# Mutations in a minibinder for a Uma2 family endonuclease

The target was a Uma2 family endonuclease from Acidobacteriota.

Target sequence: MATEVLTNYSEITSQLPAGSDIFLRGQTWEDYEEIIESVGEASGLRISFDGRNVKIMTLSTKHEKYVRFIEMIITTLSLKIRKRILHFGSATMKSSRQERGSEPDCCFYVQNAELVADKDTIDFSRDVPPDIVVEIDIHHSSTEKFEIYSKLRVPEFWLYDGERLRIYRFESETYVAVKKSVALPILSDDVLTDFLNRLQNSDQFEILLKFENWLDSQN

Starting binder: QTFVSINFNLNDPEERKEFVKKLIEVLSKRMDVFIEALRDLPGGEREKERYLLKKISELGKMINELRAQ

Folding the sequences together gives this model.
Amino acid sequence: MATEVLTNYSEITSQLPAGSDIFLRGQTWEDYEEIIESVGEASGLRISFDGRNVKIMTLSTKHEKYVRFIEMIITTLSLKIRKRILHFGSATMKSSRQERGSEPDCCFYVQNAELVADKDTIDFSRDVPPDIVVEIDIHHSSTEKFEIYSKLRVPEFWLYDGERLRIYRFESETYVAVKKSVALPILSDDVLTDFLNRLQNSDQFEILLKFENWLDSQN
Amino acid sequence: QTFVSINFNLNDPEERKEFVKKLIEVLSKRMDVFIEALRDLPGGEREKERYLLKKISELGKMINELRAQ
């Protein structure tokens, strides 16, 4: 019933104002799977399941600017240091065993890039999770994502709230805030925060040029 | 920063009715934006007029389907 409303009217939910969320309590794993199957990955929605509740978030242009900019920063770094970093975007990460699922804003394979380099699809039931998952929380809190990603055993989780980017390392079933990325130690929370915050007043290309210059100055 | 945050247990019949009611409210407000744009449209803008009428019709259909829930 509740799932059918969202499934049959997925385009209706996509008409909600950008940056909106829908928190559906009392959902089962089967309900979650039906919702993600009906909506699809490229729907302009982000969907997660914490074992009891489904959260559906509509994307905004502002949110997408931050997501794309993080991807551009990581690509710039990858080319500059000649290190392979693979992007799998918002691909659904789910575990039926843990009854948890999420679609990150973006994700990267760094140290484990070679394990997935030749794959056209990632099977998260068999393959290692991304080394880094990123969440952009400029409209809403993603505090439930800490528990979800810990169950999915994601090693590193970045959270940007519109003012500050925080980097979290997975340690003993929880996340601990750290100063520098484990996967990409040249990047600190302060550096990422500074460059992301520039999006409020500058265009992406100009900021990327400054980021490239900053990289050159680090060695 | 205007947005909608909806938190419901859709397996509860009363909460499901509130969820549907909230969706109708949001779609109605969105449809009103298109109606206002149509009223303000300069004459001779046939493609824009057709687009606005189509959007109003689509939203009206969605609202009617939700009311039939």

All structures and binding effects described here were predicted by computer, and none was measured.

## The binder's strand, helices and chain ends

The first candidate combined Gln1→Gly at the binder's N-terminus, Ile6→Phe in its strand and Arg30→Tyr in its first helix. The starting design had no reliable placement on the target, so the old residues had no assignable contacts. Predicted affinity was about the same, and the placement stayed uncertain. The starting design remained the parent, meaning the best design so far, against which each candidate was compared.

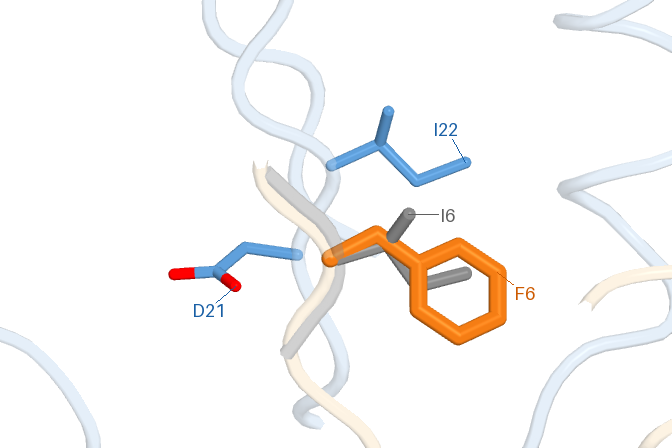
Ile6→Phe near target Asp21 and Ile22, with the old side chain in gray, the new one in orange and target residues in blue. Throughout, dashed lines are the polar contacts of just the one model drawn; the text follows the consensus of the predictions, so the two can differ.

Next came Phe8→Glu in the strand, Glu15→Pro in the first helix and Glu65→Phe in the second, all at positions without known partners. This candidate came out behind in the prediction and was dropped. It too lacked a dependable pose. Proline has no backbone NH and can disrupt a helix, but any of the three mutations could have been responsible.

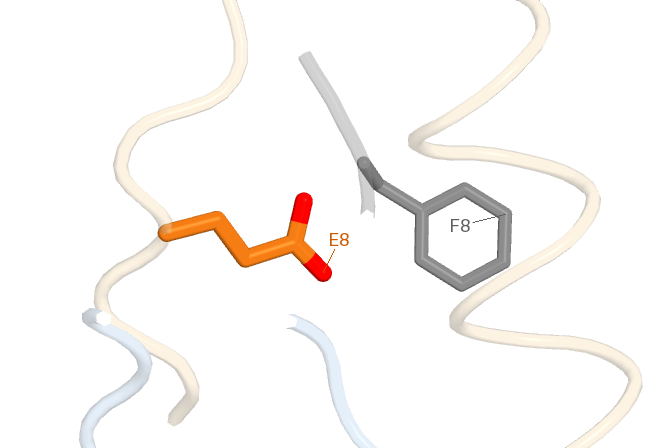
Phe8→Glu, with no target residue close enough to draw.

Leu23→Phe enlarged a hydrophobic side chain in the first helix, whose contacts were likewise undefined. The model found binding about as likely as before. The aromatic ring did not settle the binder onto the target, and leucine stayed.

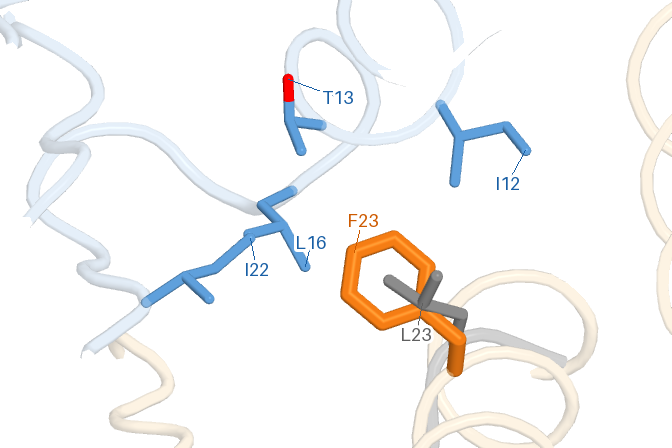
Leu23→Phe beside target Ile12, Thr13, Leu16 and Ile22.

At the C-terminus, Gln69→Leu replaced a polar residue that had no established partner. The computed effect was neutral. With the docking still unresolved, the mutation was set aside.

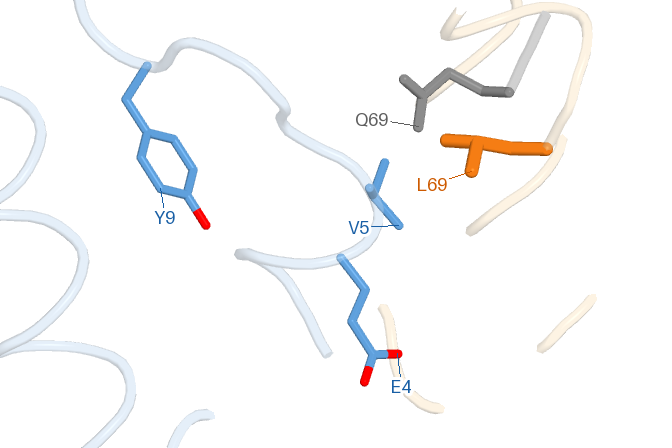
Gln69→Leu near target Glu4, Val5 and Tyr9.

Gln1→His altered the opposite end, where no contact could be assigned either. The candidate finished level with the parent in the prediction, again without a trustworthy pose, and was not kept.

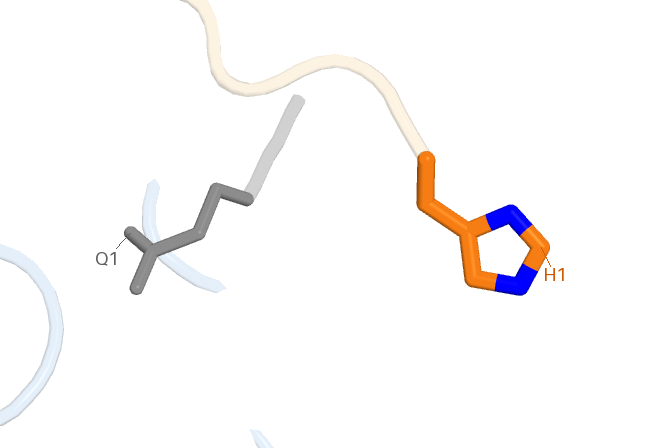
Gln1→His, with no target residue within drawing range.

Met62→Ile put a branched side chain into the second helix, in place of a methionine with no defined contacts. Predicted affinity hardly moved. Ile62 did pack against target Glu11, Ile12 and Gln15, but a describable contact did not amount to an advantage, and methionine was retained.

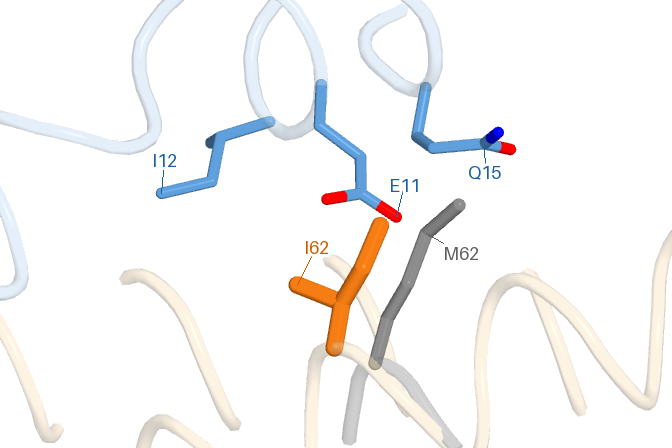
Met62→Ile beside target Glu11, Ile12 and Gln15.

Glu65→Ala removed a charge from the same helix, at a position with no known partner. Neither a gain nor a loss was predicted. The binder's placement remained in doubt, and the parent was unchanged.

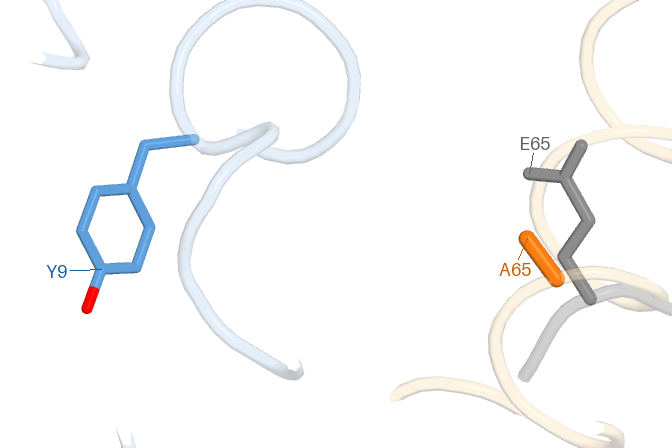
Glu65→Ala near target Tyr9.

Phe3→Pro changed the loop leading into the binder's strand, where the phenylalanine had no assignable contacts. This candidate came out ahead in the prediction and became the parent. The binder now had a credible pose, with Pro3 resting on target Gly19. Proline restricts backbone motion, so it may have steadied the approach to the strand, and its compact ring may have suited the target's loop better than a bulky aromatic group.

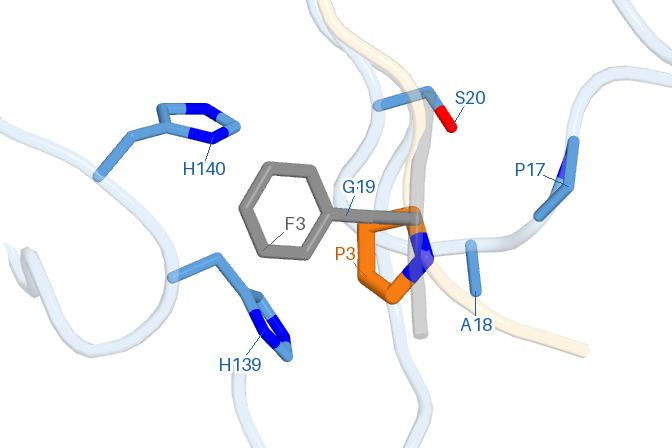
Phe3→Pro beside target residues Pro17 to Ser20, His139 and His140.

## The second helix and the target's helical face

Leu66→Gln made a position in the second helix polar. The leucine had no persistent contact with the target. The predicted loss was large, and the mutation was rejected. The candidate no longer docked reliably, which no lost contact explained. Leu66 may have supported the binder's own hydrophobic packing, a role that glutamine would fill poorly.

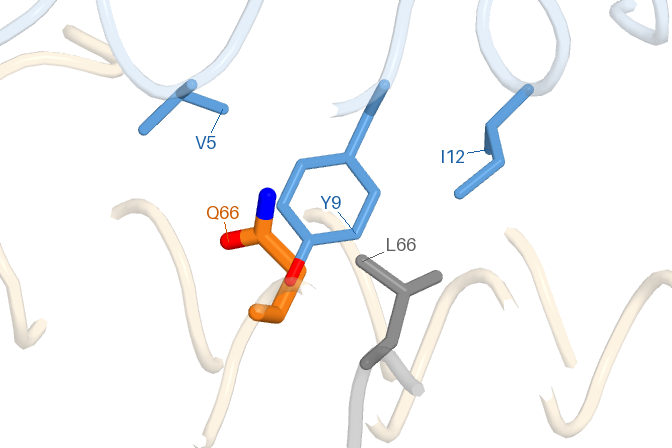
Leu66→Gln near target Val5, Tyr9 and Ile12.

Glu58→Lys reversed a charge in the same helix, where the glutamate had no steady target partner. The computed result matched the parent's, and Glu58 stayed. Lys58 packed against target Glu11 and formed a salt bridge with it, while binder Arg30 lost its hydrogen bond to target Gln15. These changes may have offset each other, and exposed salt bridges often add little because water competes for both charges.

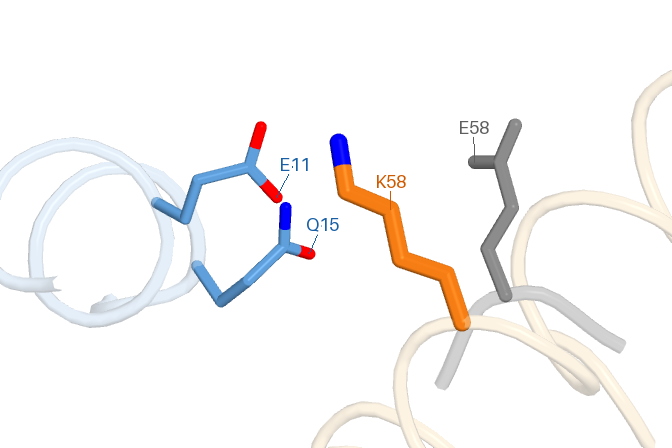
Glu58→Lys beside target Glu11 and Gln15.

## The paired strands and their surroundings

Phe8→His changed a strand residue whose backbone was hydrogen-bonded to the backbones of target Phe23 and Arg25. The mutation was computed to be favorable and was carried forward. His8 kept the same backbone pairing, and far along the chain, binder Gln69 gained a hydrogen bond to the backbone of target Val5. The local contacts did not explain the improvement, although a smaller, more polar ring may have been easier to accommodate.

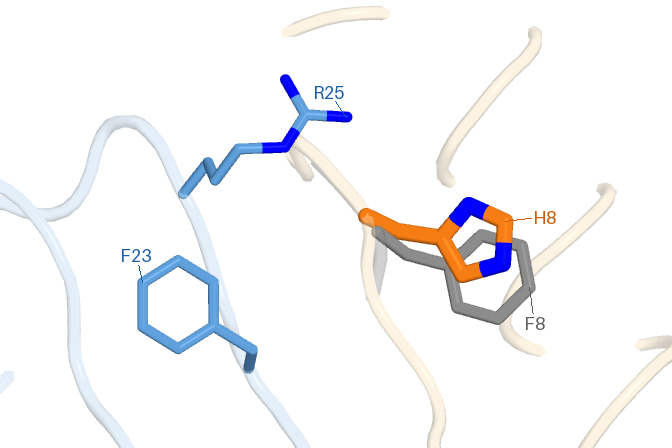
Phe8→His beside target Phe23 and Arg25.

The next candidate combined Asn7→Glu in the strand, Leu10→Pro in the following loop and Arg30→Tyr in the first helix. On the target, Asn7 had packed against Phe23 and hydrogen-bonded to Arg25, Leu10 had touched Ala2 and Leu24, and Arg30 had both packed against Gln15 and hydrogen-bonded to it. Predicted affinity was higher, and all three mutations entered the parent.

Glu7 now lay against target Phe23 and Arg25 and formed a salt bridge with the arginine. Pro10 packed against target Tyr9, Leu24 and Gln27, and Tyr30 against target Leu16 and Pro17. Elsewhere, binder Pro3 reached target His139, and binder His8 gained packing and a hydrogen bond with target Tyr9. Binder Ile6 lost its packing on target Ile22, as did binder Phe19 on target Val5 and Leu24.

Charge pairing, a stiffer loop and an aromatic ring on a nonpolar patch were all plausible contributors, but none was tested alone. Arg30→Tyr had also been part of the neutral first candidate, with different companions and no reliable pose.

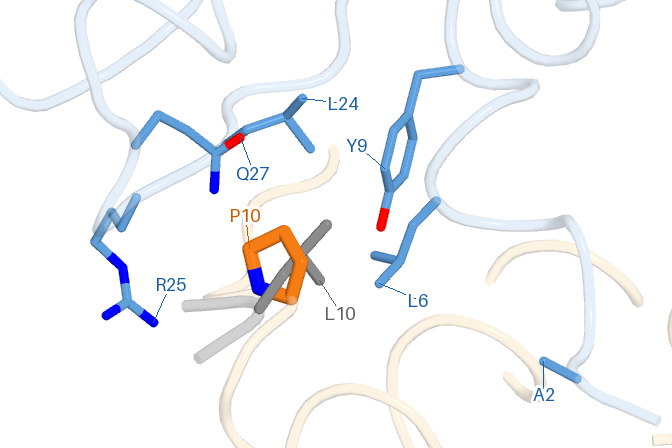
Leu10→Pro among target Ala2, Leu6, Tyr9, Leu24, Arg25 and Gln27.

## The ends and center of the interface

Gln69→Leu was tried again, now that the glutamine packed against target Val5. The prediction showed no appreciable change, and glutamine was retained. Leu69 made no lasting target contact, suggesting that this terminal interaction contributed little.

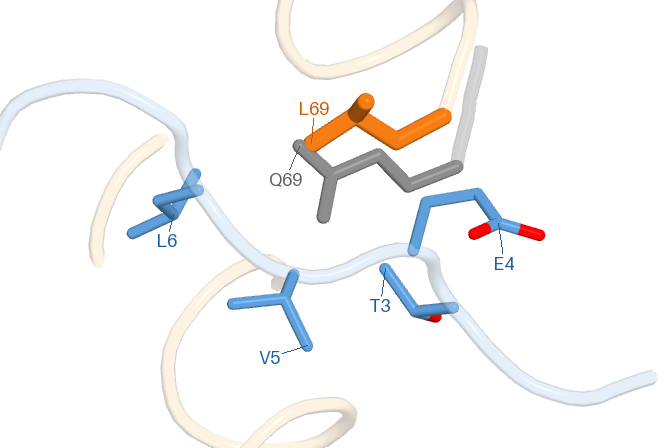
Gln69→Leu near target Thr3, Glu4, Val5 and Leu6.

Pro3→Gln, Ser5→Val and Phe19→Leu were then made together. On the target, Pro3 had touched Gly19 and His139, Ser5 had hydrogen-bonded to Asp21, and Phe19, in the first helix, had packed against Tyr9 and Ile22. By the model, this candidate was far less likely to bind, and it was discarded. No dependable pose remained. The mutations removed a backbone constraint, a hydroxyl group and an aromatic ring at once, so their separate costs could not be assigned.

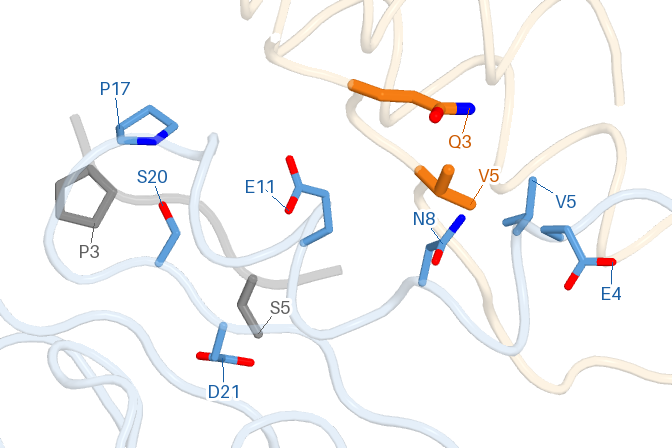
Pro3→Gln and Ser5→Val, with target residues including Pro17, Ser20 and Asp21.

Asn11→Arg lengthened a loop residue that had hydrogen-bonded to the backbone of target Gly26. It was computed to be strongly unfavorable and was not kept. The binder adopted a different pose, in which Arg11 had no stable partner. The short asparagine probably helped anchor the end of the paired strand, whereas arginine may have been too long or been repelled by nearby target Arg25.

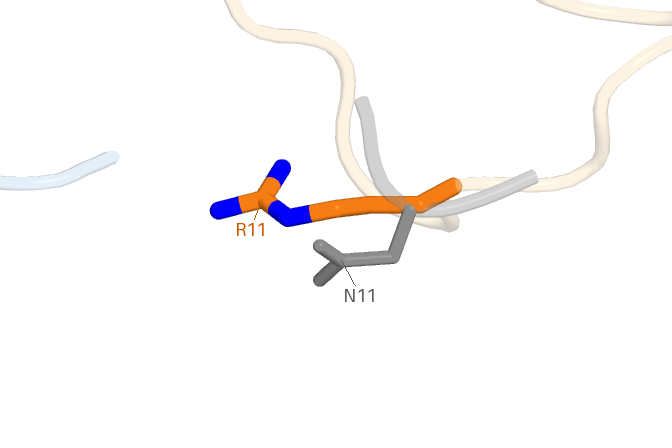
Asn11→Arg, with no target residue near enough to show.

## The binder's helices around target Ile12 and Gln15

Another candidate joined Leu23→Asn in the first helix with Glu58→Ala and Leu66→Val in the second. Leu23 had packed against target Ile12, Glu58 had hydrogen-bonded to target Gln15, and Leu66 had no steady target contact. The candidate fell far behind in the prediction, so the parent stood. Its placement became uncertain. Asparagine is a poor partner for isoleucine, and valine may have weakened the binder's helix or core, but neither effect was isolated from the other or from the change at position 58.

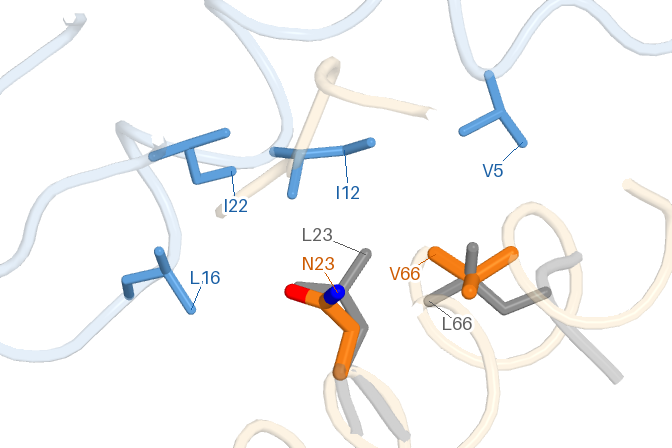
Leu23→Asn and Leu66→Val near target Val5, Ile12, Leu16 and Ile22.

Glu58→Lys was also repeated, this time replacing a glutamate that hydrogen-bonded to target Gln15. Predicted affinity was essentially unchanged, and the mutation was not adopted. Lys58 only grazed Gln15, which suggested that the glutamate's hydrogen bond was dispensable.

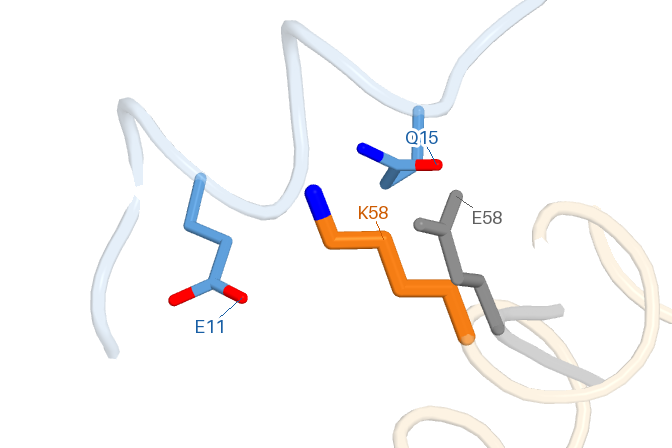
Glu58→Lys with target Glu11 and Gln15.

## The complex as a whole

The best design carried Phe3→Pro, Asn7→Glu, Phe8→His, Leu10→Pro and Arg30→Tyr. It came out far ahead of the starting design in the prediction, with a confidently modelled interface.

Final binder: QTPVSIEHNPNDPEERKEFVKKLIEVLSKYMDVFIEALRDLPGGEREKERYLLKKISELGKMINELRAQ

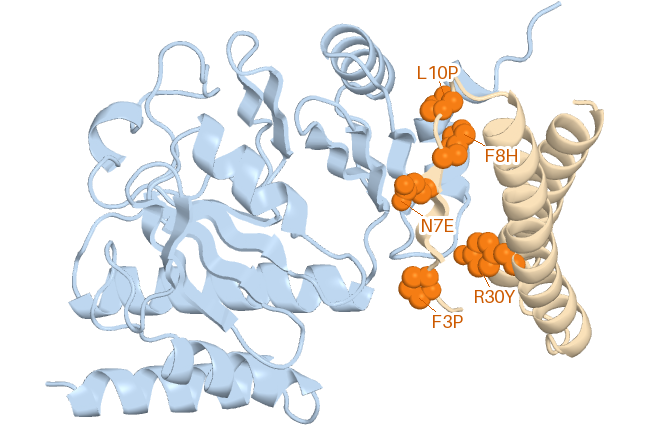
The final complex, with the target in pale blue, the binder in pale orange and side chains that differ from the start as orange spheres.

The predictions favored a binder that paired with the target's strand: the backbones of binder Val4, Ile6 and His8 hydrogen-bonded along target Asp21, Phe23 and Arg25. Proline at binder position 3 and histidine at 8 each gave a predicted gain alone, and a short amide at 11, reaching target Gly26, was strongly preferred over arginine. Supported less directly were a hydroxyl at 5 for target Asp21, acidic residues at 7 and 15 for target Arg25, and proline at 10 against target Tyr9 and Leu24.

Beside the strand, the favored design offered nonpolar surfaces: binder Phe19 to target Tyr9 and Ile22, Leu23 and Met62 to target Ile12, Leu27 and Leu59 to target Gln15, and Tyr30 to target Leu16 and Pro17. Binder positions 58 and 69 tolerated the single substitutions tried.

The predictions argued against arginine at binder position 11 and glutamine at 66, even though Leu66 had no steady target contact. They also disfavored combinations that stripped proline, hydroxyl or large hydrophobic side chains from positions 3, 5, 19 and 23, although the individual contributions remained unresolved.